User: What chemical problem does this site pose for a binder?

Reply: The target, a transporter substrate-binding domain-containing protein from Bacillota, presents aliphatic and aromatic side chains interspersed with charges. A binder must cover the greasy surface while accommodating its polar neighbours. All structures and outcomes here are computed, with the interface assessed in models rather than by measurement.

User: The target sequence is: INGVDITKEREKKFDFSTPYAYDHTVLVVRNDNTTITSFGDLKGKTTANSIGSTYMELGEDYVATVKGVDDLTKCMDLVKSGGVDATINAATSINDYLQTTKDTTFKIVDQSKESTPYAIPMVKGDDNASLKKAVNKALKELKEDGTLSKISIKYFGEDLTKE

The starting 90-residue minibinder is: SMKDELFDLLEEELELAYEDGLITEKEYKKYRKLLEKVKKSNDENYYDKYFENINEVFEYVFFGGGRRSIIFVMEIIFRIIRVLLKMQNQ

Here is the predicted structure of the unmutated complex.
Amino acid sequence: INGVDITKEREKKFDFSTPYAYDHTVLVVRNDNTTITSFGDLKGKTTANSIGSTYMELGEDYVATVKGVDDLTKCMDLVKSGGVDATINAATSINDYLQTTKDTTFKIVDQSKESTPYAIPMVKGDDNASLKKAVNKALKELKEDGTLSKISIKYFGEDLTKE
Amino acid sequence: SMKDELFDLLEEELELAYEDGLITEKEYKKYRKLLEKVKKSNDENYYDKYFENINEVFEYVFFGGGRRSIIFVMEIIFRIIRVLLKMQNQ
Repeated sequence: INGVDITKEREKKFDFSTPYAYDHTVLVVRNDNTTITSFGDLKGKTTANSIGSTYMELGEDYVATVKGVDDLTKCMDLVKSGGVDATINAATSINDYLQTTKDTTFKIVDQSKESTPYAIPMVKGDDNASLKKAVNKALKELKEDGTLSKISIKYFGEDLTKE
Repeated sequence: SMKDELFDLLEEELELAYEDGLITEKEYKKYRKLLEKVKKSNDENYYDKYFENINEVFEYVFFGGGRRSIIFVMEIIFRIIRVLLKMQNQ
């Protein structure tokens, strides 16, 4: 949960490429839900999330009644059954679940503006500049020819390569 | 060695992705061939530096992610390797 400290320590040891993907926090409801279209609509609603996760705190921040459960599958089961109104999680986790289960009873209705960039780490060093430039050039080529978007859609059903 | 351990990990994850139906047999064979080419490459300096601390890369992806996140990163890594190999041959 203390990702800021881990990120600062990694930045001390690593240089990073330009990002190849972005993960956002997303809000998930039943496909037939007509009352929740944004995080702000959670006021007075119920959410389910893993016990001890930052997503429980986020639900509390939006004045939801938060039910703690063991894992994502149980969160999704509760949303599907109507036991709670919504769940909150990473876009990669939600899209992995949806692509794996093929369950169409859910929809993502909102996402955070803030994102977690995914980038390639390279150990800091005197000769690292040439490697970093080459990796960034490769990523630029893959982004511009549509390859990054295609493989994101292949595995997640969604293009996670845009901010 | 760290290189051998990395390639064993990548081979295992690639096989699991194939068994789970996330990649086709053609894709599996293609990526296995590329991985063997990289493993045997004489110009390993880019690969060693690129993959140094690869466990942290996978830990970052594995944190909160599933097998789809793993193969997504692996495919990006493989595509970068192909571009880097092209640059070395110029």

What happens if the binder changes glutamate 27 to glutamine and arginine 68 to histidine?

Reply: This variant is predicted to bind more weakly than the start. It loses salt bridges to the target's Lys154 and Asp96, respectively. Histidine still hydrogen-bonds to target Asp96 and Thr100, but probably lacks arginine's charge.

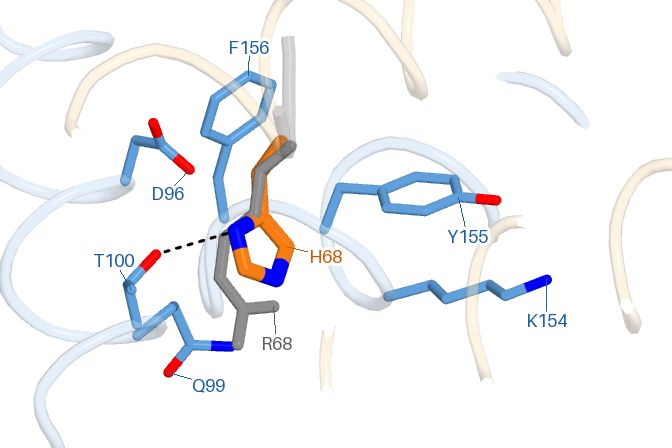
Arginine 68 to histidine near target Asp96 and Thr100, with the old side chain gray, the new orange and target residues blue. The close-ups each come from a single predicted structure, whose polar contacts are dashed; a bond that most other predictions lack is treated as absent in the text.

User: What about glutamate 56 to alanine and valine 57 to serine?

Reply: The predicted effect is positive, making this the baseline for further substitutions. Contacts with target Lys13, Phe14 and Pro121 disappear, but the pose shifts and binder Met2 reaches target Ser130, Leu131 and Ala134. Smaller side chains may permit better seating.

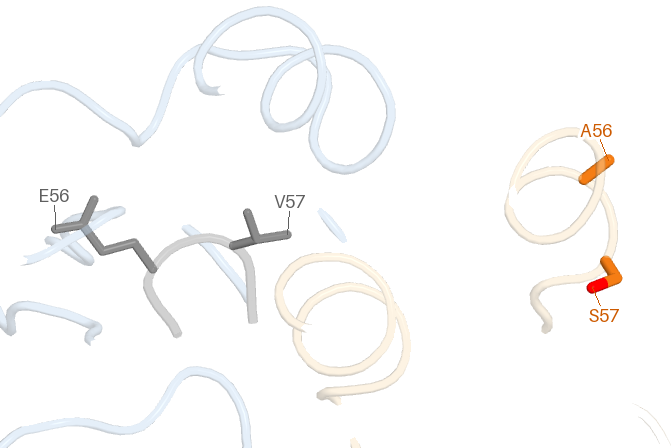
Glutamate 56 to alanine and valine 57 to serine, with the old binder overlaid on the new pose and no target residue close enough to draw.

User: Phenylalanine 58 to histidine, arginine 68 to tyrosine and serine 69 to alanine?

Reply: Predicted binding is much weaker. Binder position 58 leaves target Tyr155, while 68 loses its salt bridge and hydrogen bonds. Both losses may contribute.

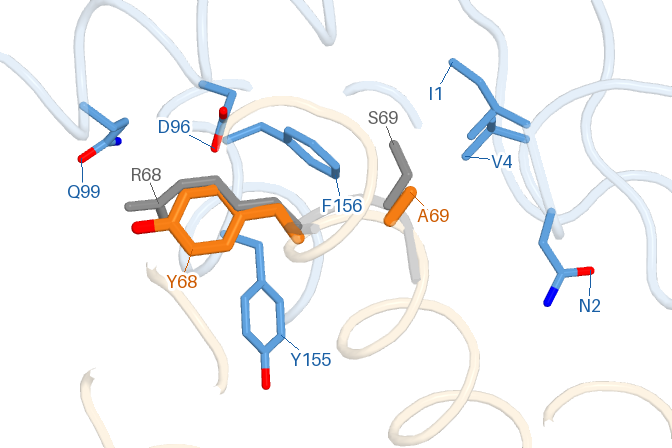
Arginine 68 to tyrosine and serine 69 to alanine, near target Asn2, Asp96 and Phe156.

User: Glutamate 13 to aspartate with arginine 68 to leucine?

Reply: The predicted effect is negative, and the pose shifts. Binder position 13 only grazes the target either way. Leucine still touches target Asp96, Tyr155 and Phe156, but cannot supply arginine's polar bonds.

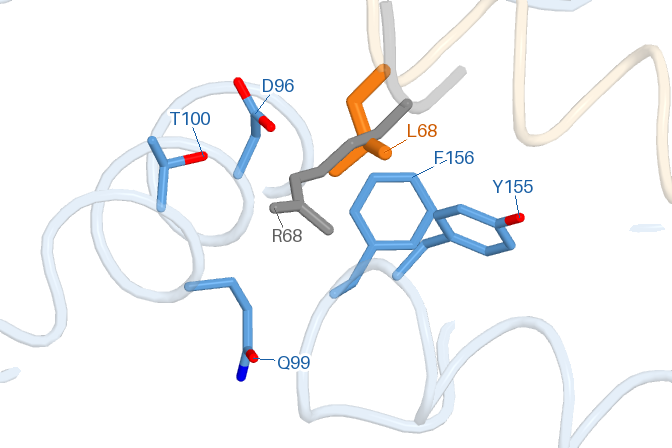
Arginine 68 to leucine beside target Asp96 and Tyr155.

User: Phenylalanine 72 to tyrosine and glutamate 75 to valine?

Reply: This pair is predicted to bind far more weakly. In a shifted pose, the tyrosine hydrogen-bonds to the backbone of target Tyr20 but leaves target Tyr155 and Phe156. Valine forfeits glutamate's salt bridge to target Lys154 and hydrogen bond to Tyr155.

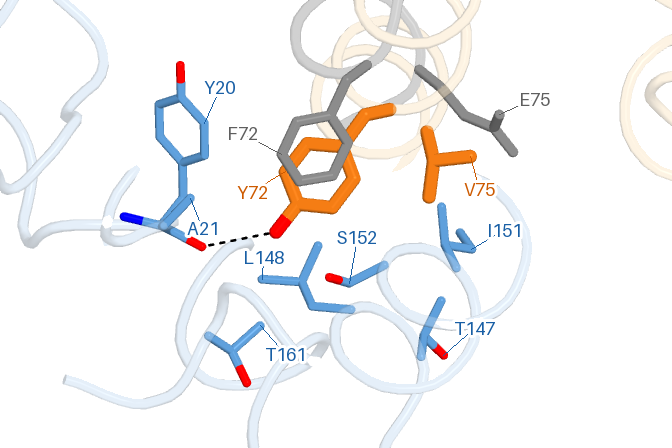
Phenylalanine 72 to tyrosine and glutamate 75 to valine, near target Tyr20 and Ile151.

User: Phenylalanine 62 to asparagine with arginine 68 to leucine?

Reply: Predicted binding weakens. Binder Phe62 only brushed target Thr73, so the likelier cost is leaving target Asp96 without its charged partner.

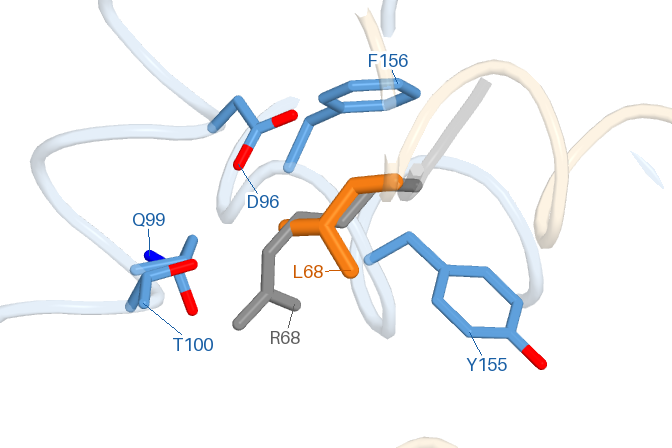
Arginine 68 to leucine near target Asp96 and Thr100.

User: Glutamate 13 to tryptophan, arginine 68 to methionine, valine 73 to leucine and arginine 79 to isoleucine?

Reply: The predicted effect is strongly negative. Methionine drops arginine's polar bonds, isoleucine trades target Thr147 for Ile151, and leucine stays against target Tyr20. These contacts do not single out a cause.

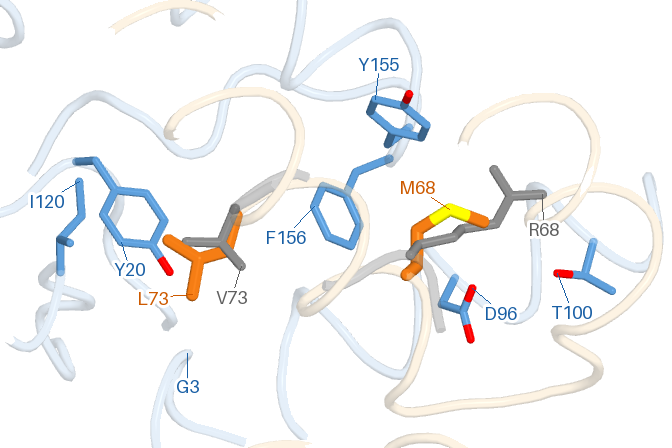
Arginine 68 to methionine and valine 73 to leucine, near target Asp96 and Tyr20.

User: Phenylalanine 72 to glutamate and arginine 79 to lysine?

Reply: Binding is predicted to be much weaker, with no reliable placement of the binder. Its Phe72 sat among target Tyr20, Ile151, Tyr155 and Phe156, where burying a carboxylate would plausibly be costly.

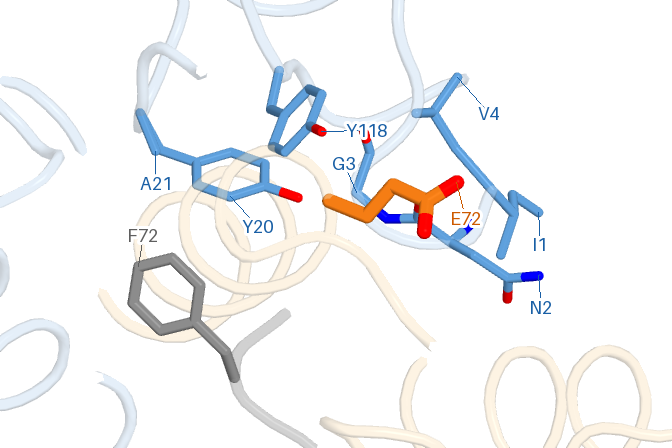
Phenylalanine 72 to glutamate, overlaid on the earlier pose, with target Tyr20 and Ala21.

User: Asparagine 55 to aspartate, arginine 67 to leucine, serine 69 to methionine and isoleucine 77 to tryptophan?

Reply: The variant is predicted to bind more weakly. Methionine and tryptophan reach additional target residues, including Tyr118 and Pro121, but binder position 55 loses its hydrogen bond to the backbone of target Lys154. Extra contact need not mean better fit.

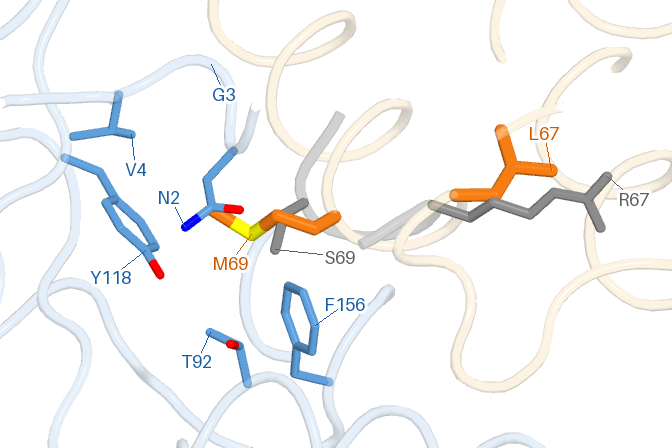
Serine 69 to methionine and arginine 67 to leucine, with target Thr92, Tyr118 and Phe156.

User: Methionine 2 to glutamine, glutamate 13 to tyrosine, leucine 22 to asparagine and glutamate 75 to proline?

Reply: The predicted effect is very negative, and the binder sits differently. Its position 2 leaves the target's Leu131 patch, and 75 retains only target Ile151. Proline may also distort the binder's fourth helix.

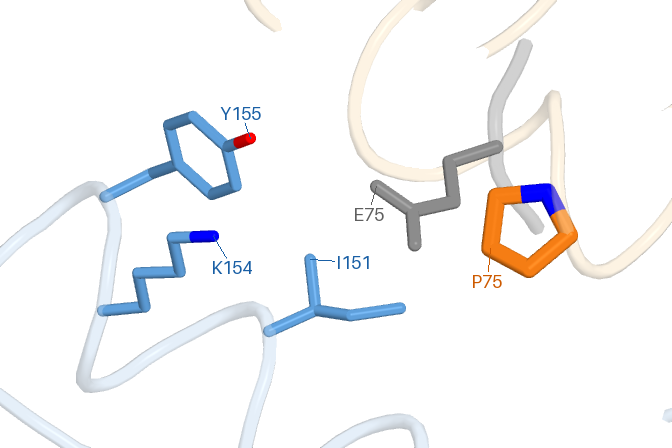
Glutamate 75 to proline beside target Ile151, Lys154 and Tyr155.

User: Arginine 67 to histidine, arginine 68 to methionine, valine 73 to alanine and arginine 79 to lysine?

Reply: Predicted binding is essentially unchanged, so the baseline stays. The salt bridge to target Asp96 goes, but the backbones of binder residues 67 and 68 hydrogen-bond to it, and lysine adds target Ile151. Such gains may offset losing the binder's Arg68.

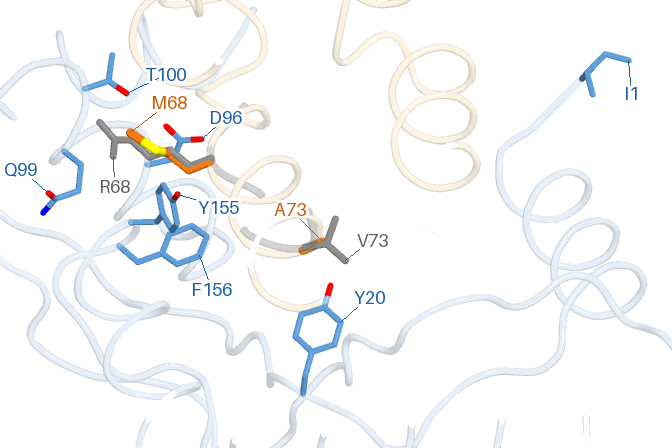
Arginine 68 to methionine and valine 73 to alanine, near target Asp96 and Tyr20.

User: Glutamate 11 to leucine, tyrosine 60 to leucine and leucine 84 to isoleucine?

Reply: This variant is predicted to bind more tightly and becomes the baseline. Isoleucine touches target Ala138 as well as Ala134, and the binder's first helix gains target Phe14, Pro121 and Met122. Neither new leucine makes steady contact, and the credit cannot be divided.

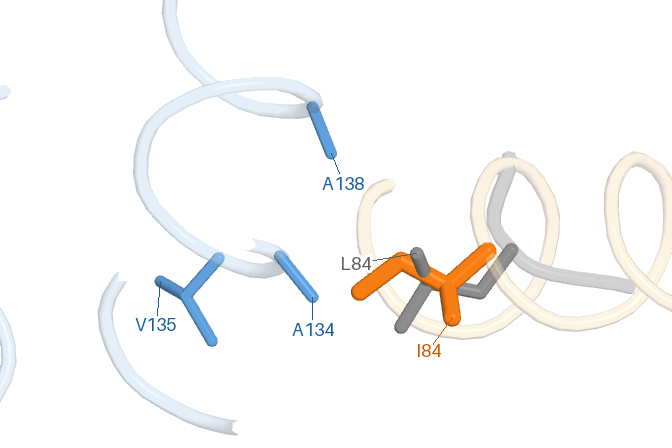
Leucine 84 to isoleucine beside target Ala134, Val135 and Ala138.

User: Leucine 16 to valine, valine 73 to aspartate, glutamate 75 to leucine and isoleucine 80 to phenylalanine?

Reply: Predicted binding is far weaker, and the pose is uncertain. All four binder positions touched the target. Aspartate may put charge against target Tyr20, while phenylalanine may crowd target Val135, Ala138 and Leu139.

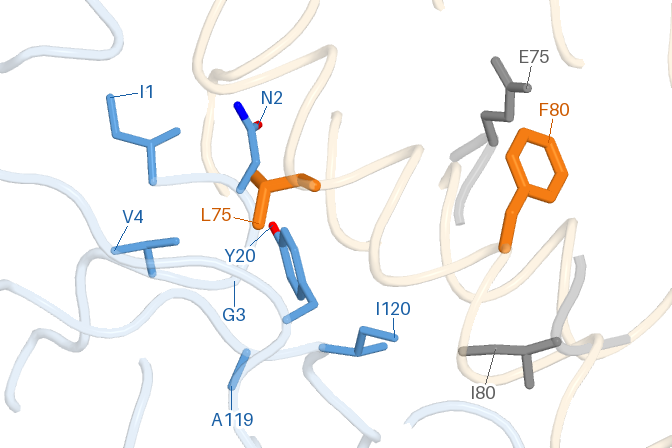
Isoleucine 80 to phenylalanine and glutamate 75 to leucine, overlaid on the earlier pose, with target Tyr20 and Ile120.

User: Tyrosine 31 to glutamine, isoleucine 54 to leucine, isoleucine 71 to valine and methionine 87 to arginine?

Reply: The predicted effect is positive, and all four carry forward into the baseline. Arginine adds a salt bridge to target Glu141, plausibly outweighing repulsion from target Lys137. Valine keeps touching target Tyr155, and the other two make no steady contact.

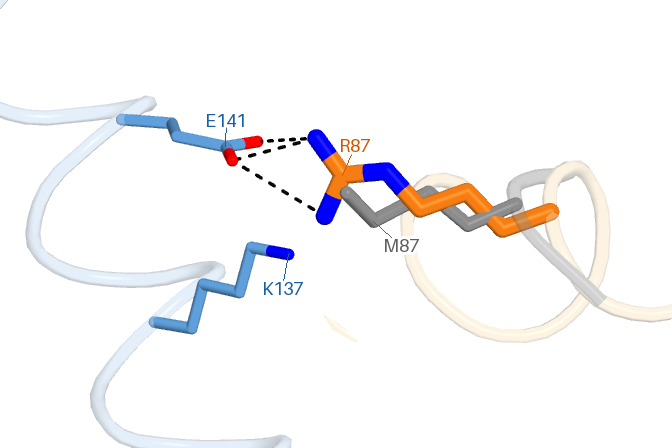
Methionine 87 to arginine near target Lys137 and Glu141.

User: Leucine 16 to glutamine and glutamate 75 to arginine?

Reply: The pair is predicted to bind much more weakly, without a dependable pose. Charge reversal probably turns attraction to target Lys154 into repulsion, and glutamine may suit target Phe14 less than leucine does.

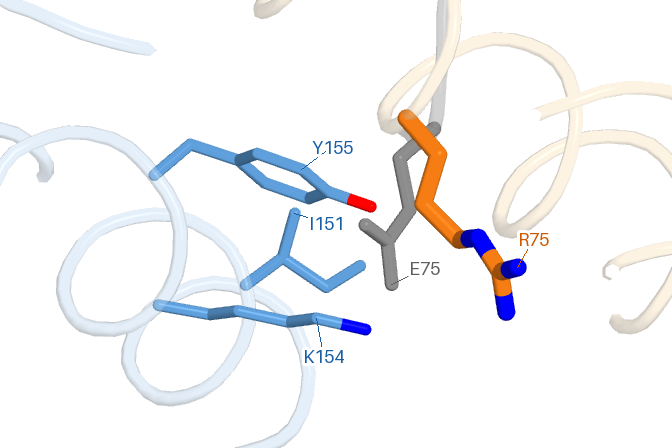
Glutamate 75 to arginine with target Lys154 and Tyr155.

User: Phenylalanine 72 to leucine and isoleucine 76 to methionine?

Reply: The predicted effect is roughly neutral, and neither is kept. Leucine loses target Ala21 and Ile151 but still reaches all three neighbouring aromatic rings. Methionine preserves contact with target Tyr20, Leu148 and Ile151.

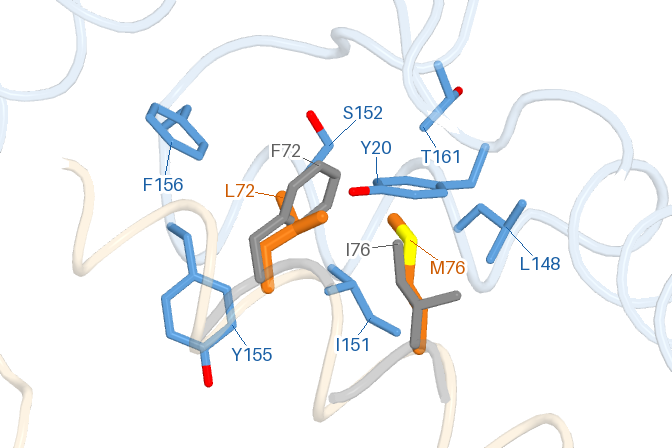
Phenylalanine 72 to leucine and isoleucine 76 to methionine, among target Tyr20, Leu148 and Phe156.

User: Arginine 68 to aspartate, phenylalanine 72 to isoleucine and isoleucine 77 to valine?

Reply: Binding is predicted to weaken. Aspartate puts a like charge beside target Asp96, and isoleucine at 72 no longer reaches target Tyr20; either could hurt. Valine stays against target Ile120.

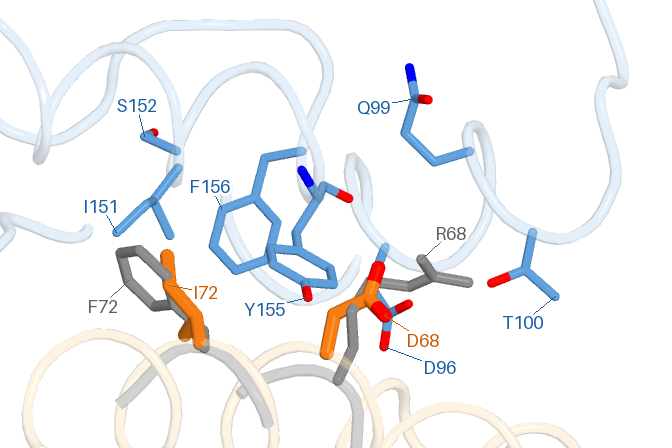
Phenylalanine 72 to isoleucine and arginine 68 to aspartate, near target Asp96 and Tyr155.

User: Isoleucine 70 to valine with phenylalanine 72 to leucine?

Reply: Predicted binding is about level, and the baseline stands. Valine gives up target Asn2, while leucine again spans target Tyr20, Tyr155 and Phe156, suggesting that this position does not require a ring.

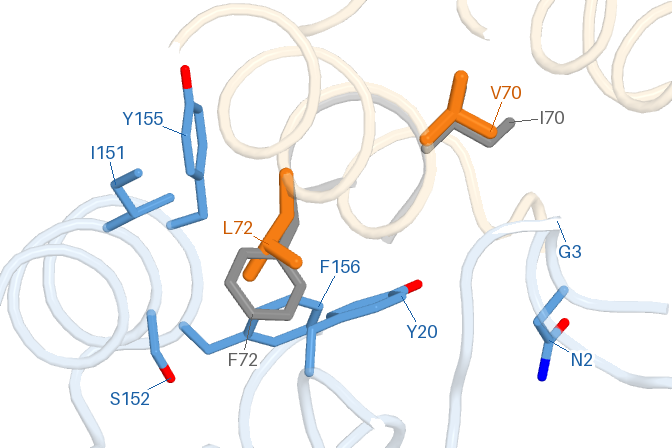
Phenylalanine 72 to leucine and isoleucine 70 to valine, with target Asn2, Tyr20 and Phe156.

User: Which design comes out best overall?

Reply: The baseline completed by the variant containing methionine 87 to arginine. Its nine substitutions give a confidently modelled interface, and it is predicted to bind far more tightly than the start.

Its sequence is: SMKDELFDLLLEELELAYEDGLITEKEYKKQRKLLEKVKKSNDENYYDKYFENLNASFELVFFGGGRRSIVFVMEIIFRIIRVILKRQNQ

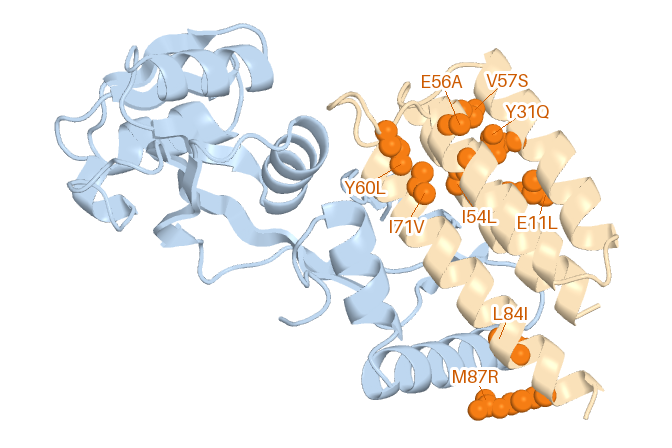
The final complex, with the target pale blue, the binder pale orange and substituted side chains as orange spheres.

User: What does this target want from a binder?

Reply: The predictions favor a nonpolar helical face edged with complementary charges, though every variant combines substitutions, so individual roles are inferred. Binder position 72 suits phenylalanine or leucine among target Tyr20, Tyr155 and Phe156. Aliphatic side chains at binder positions 76, 80 and 84 cover the target from Leu148 to Ala134, while binder Leu9 and Leu16 cover target Met122 and Phe14.

At the edges, the models favor binder Glu75 against target Lys154, binder Arg87 against target Glu141, and binder Arg68 against target Asp96, although one methionine variant manages without that last pairing. Small residues at binder positions 56 and 57 also fare well. The predictions argue against polar or charged groups at 72, an acid at 68 or 73, and replacing the glutamate at 75.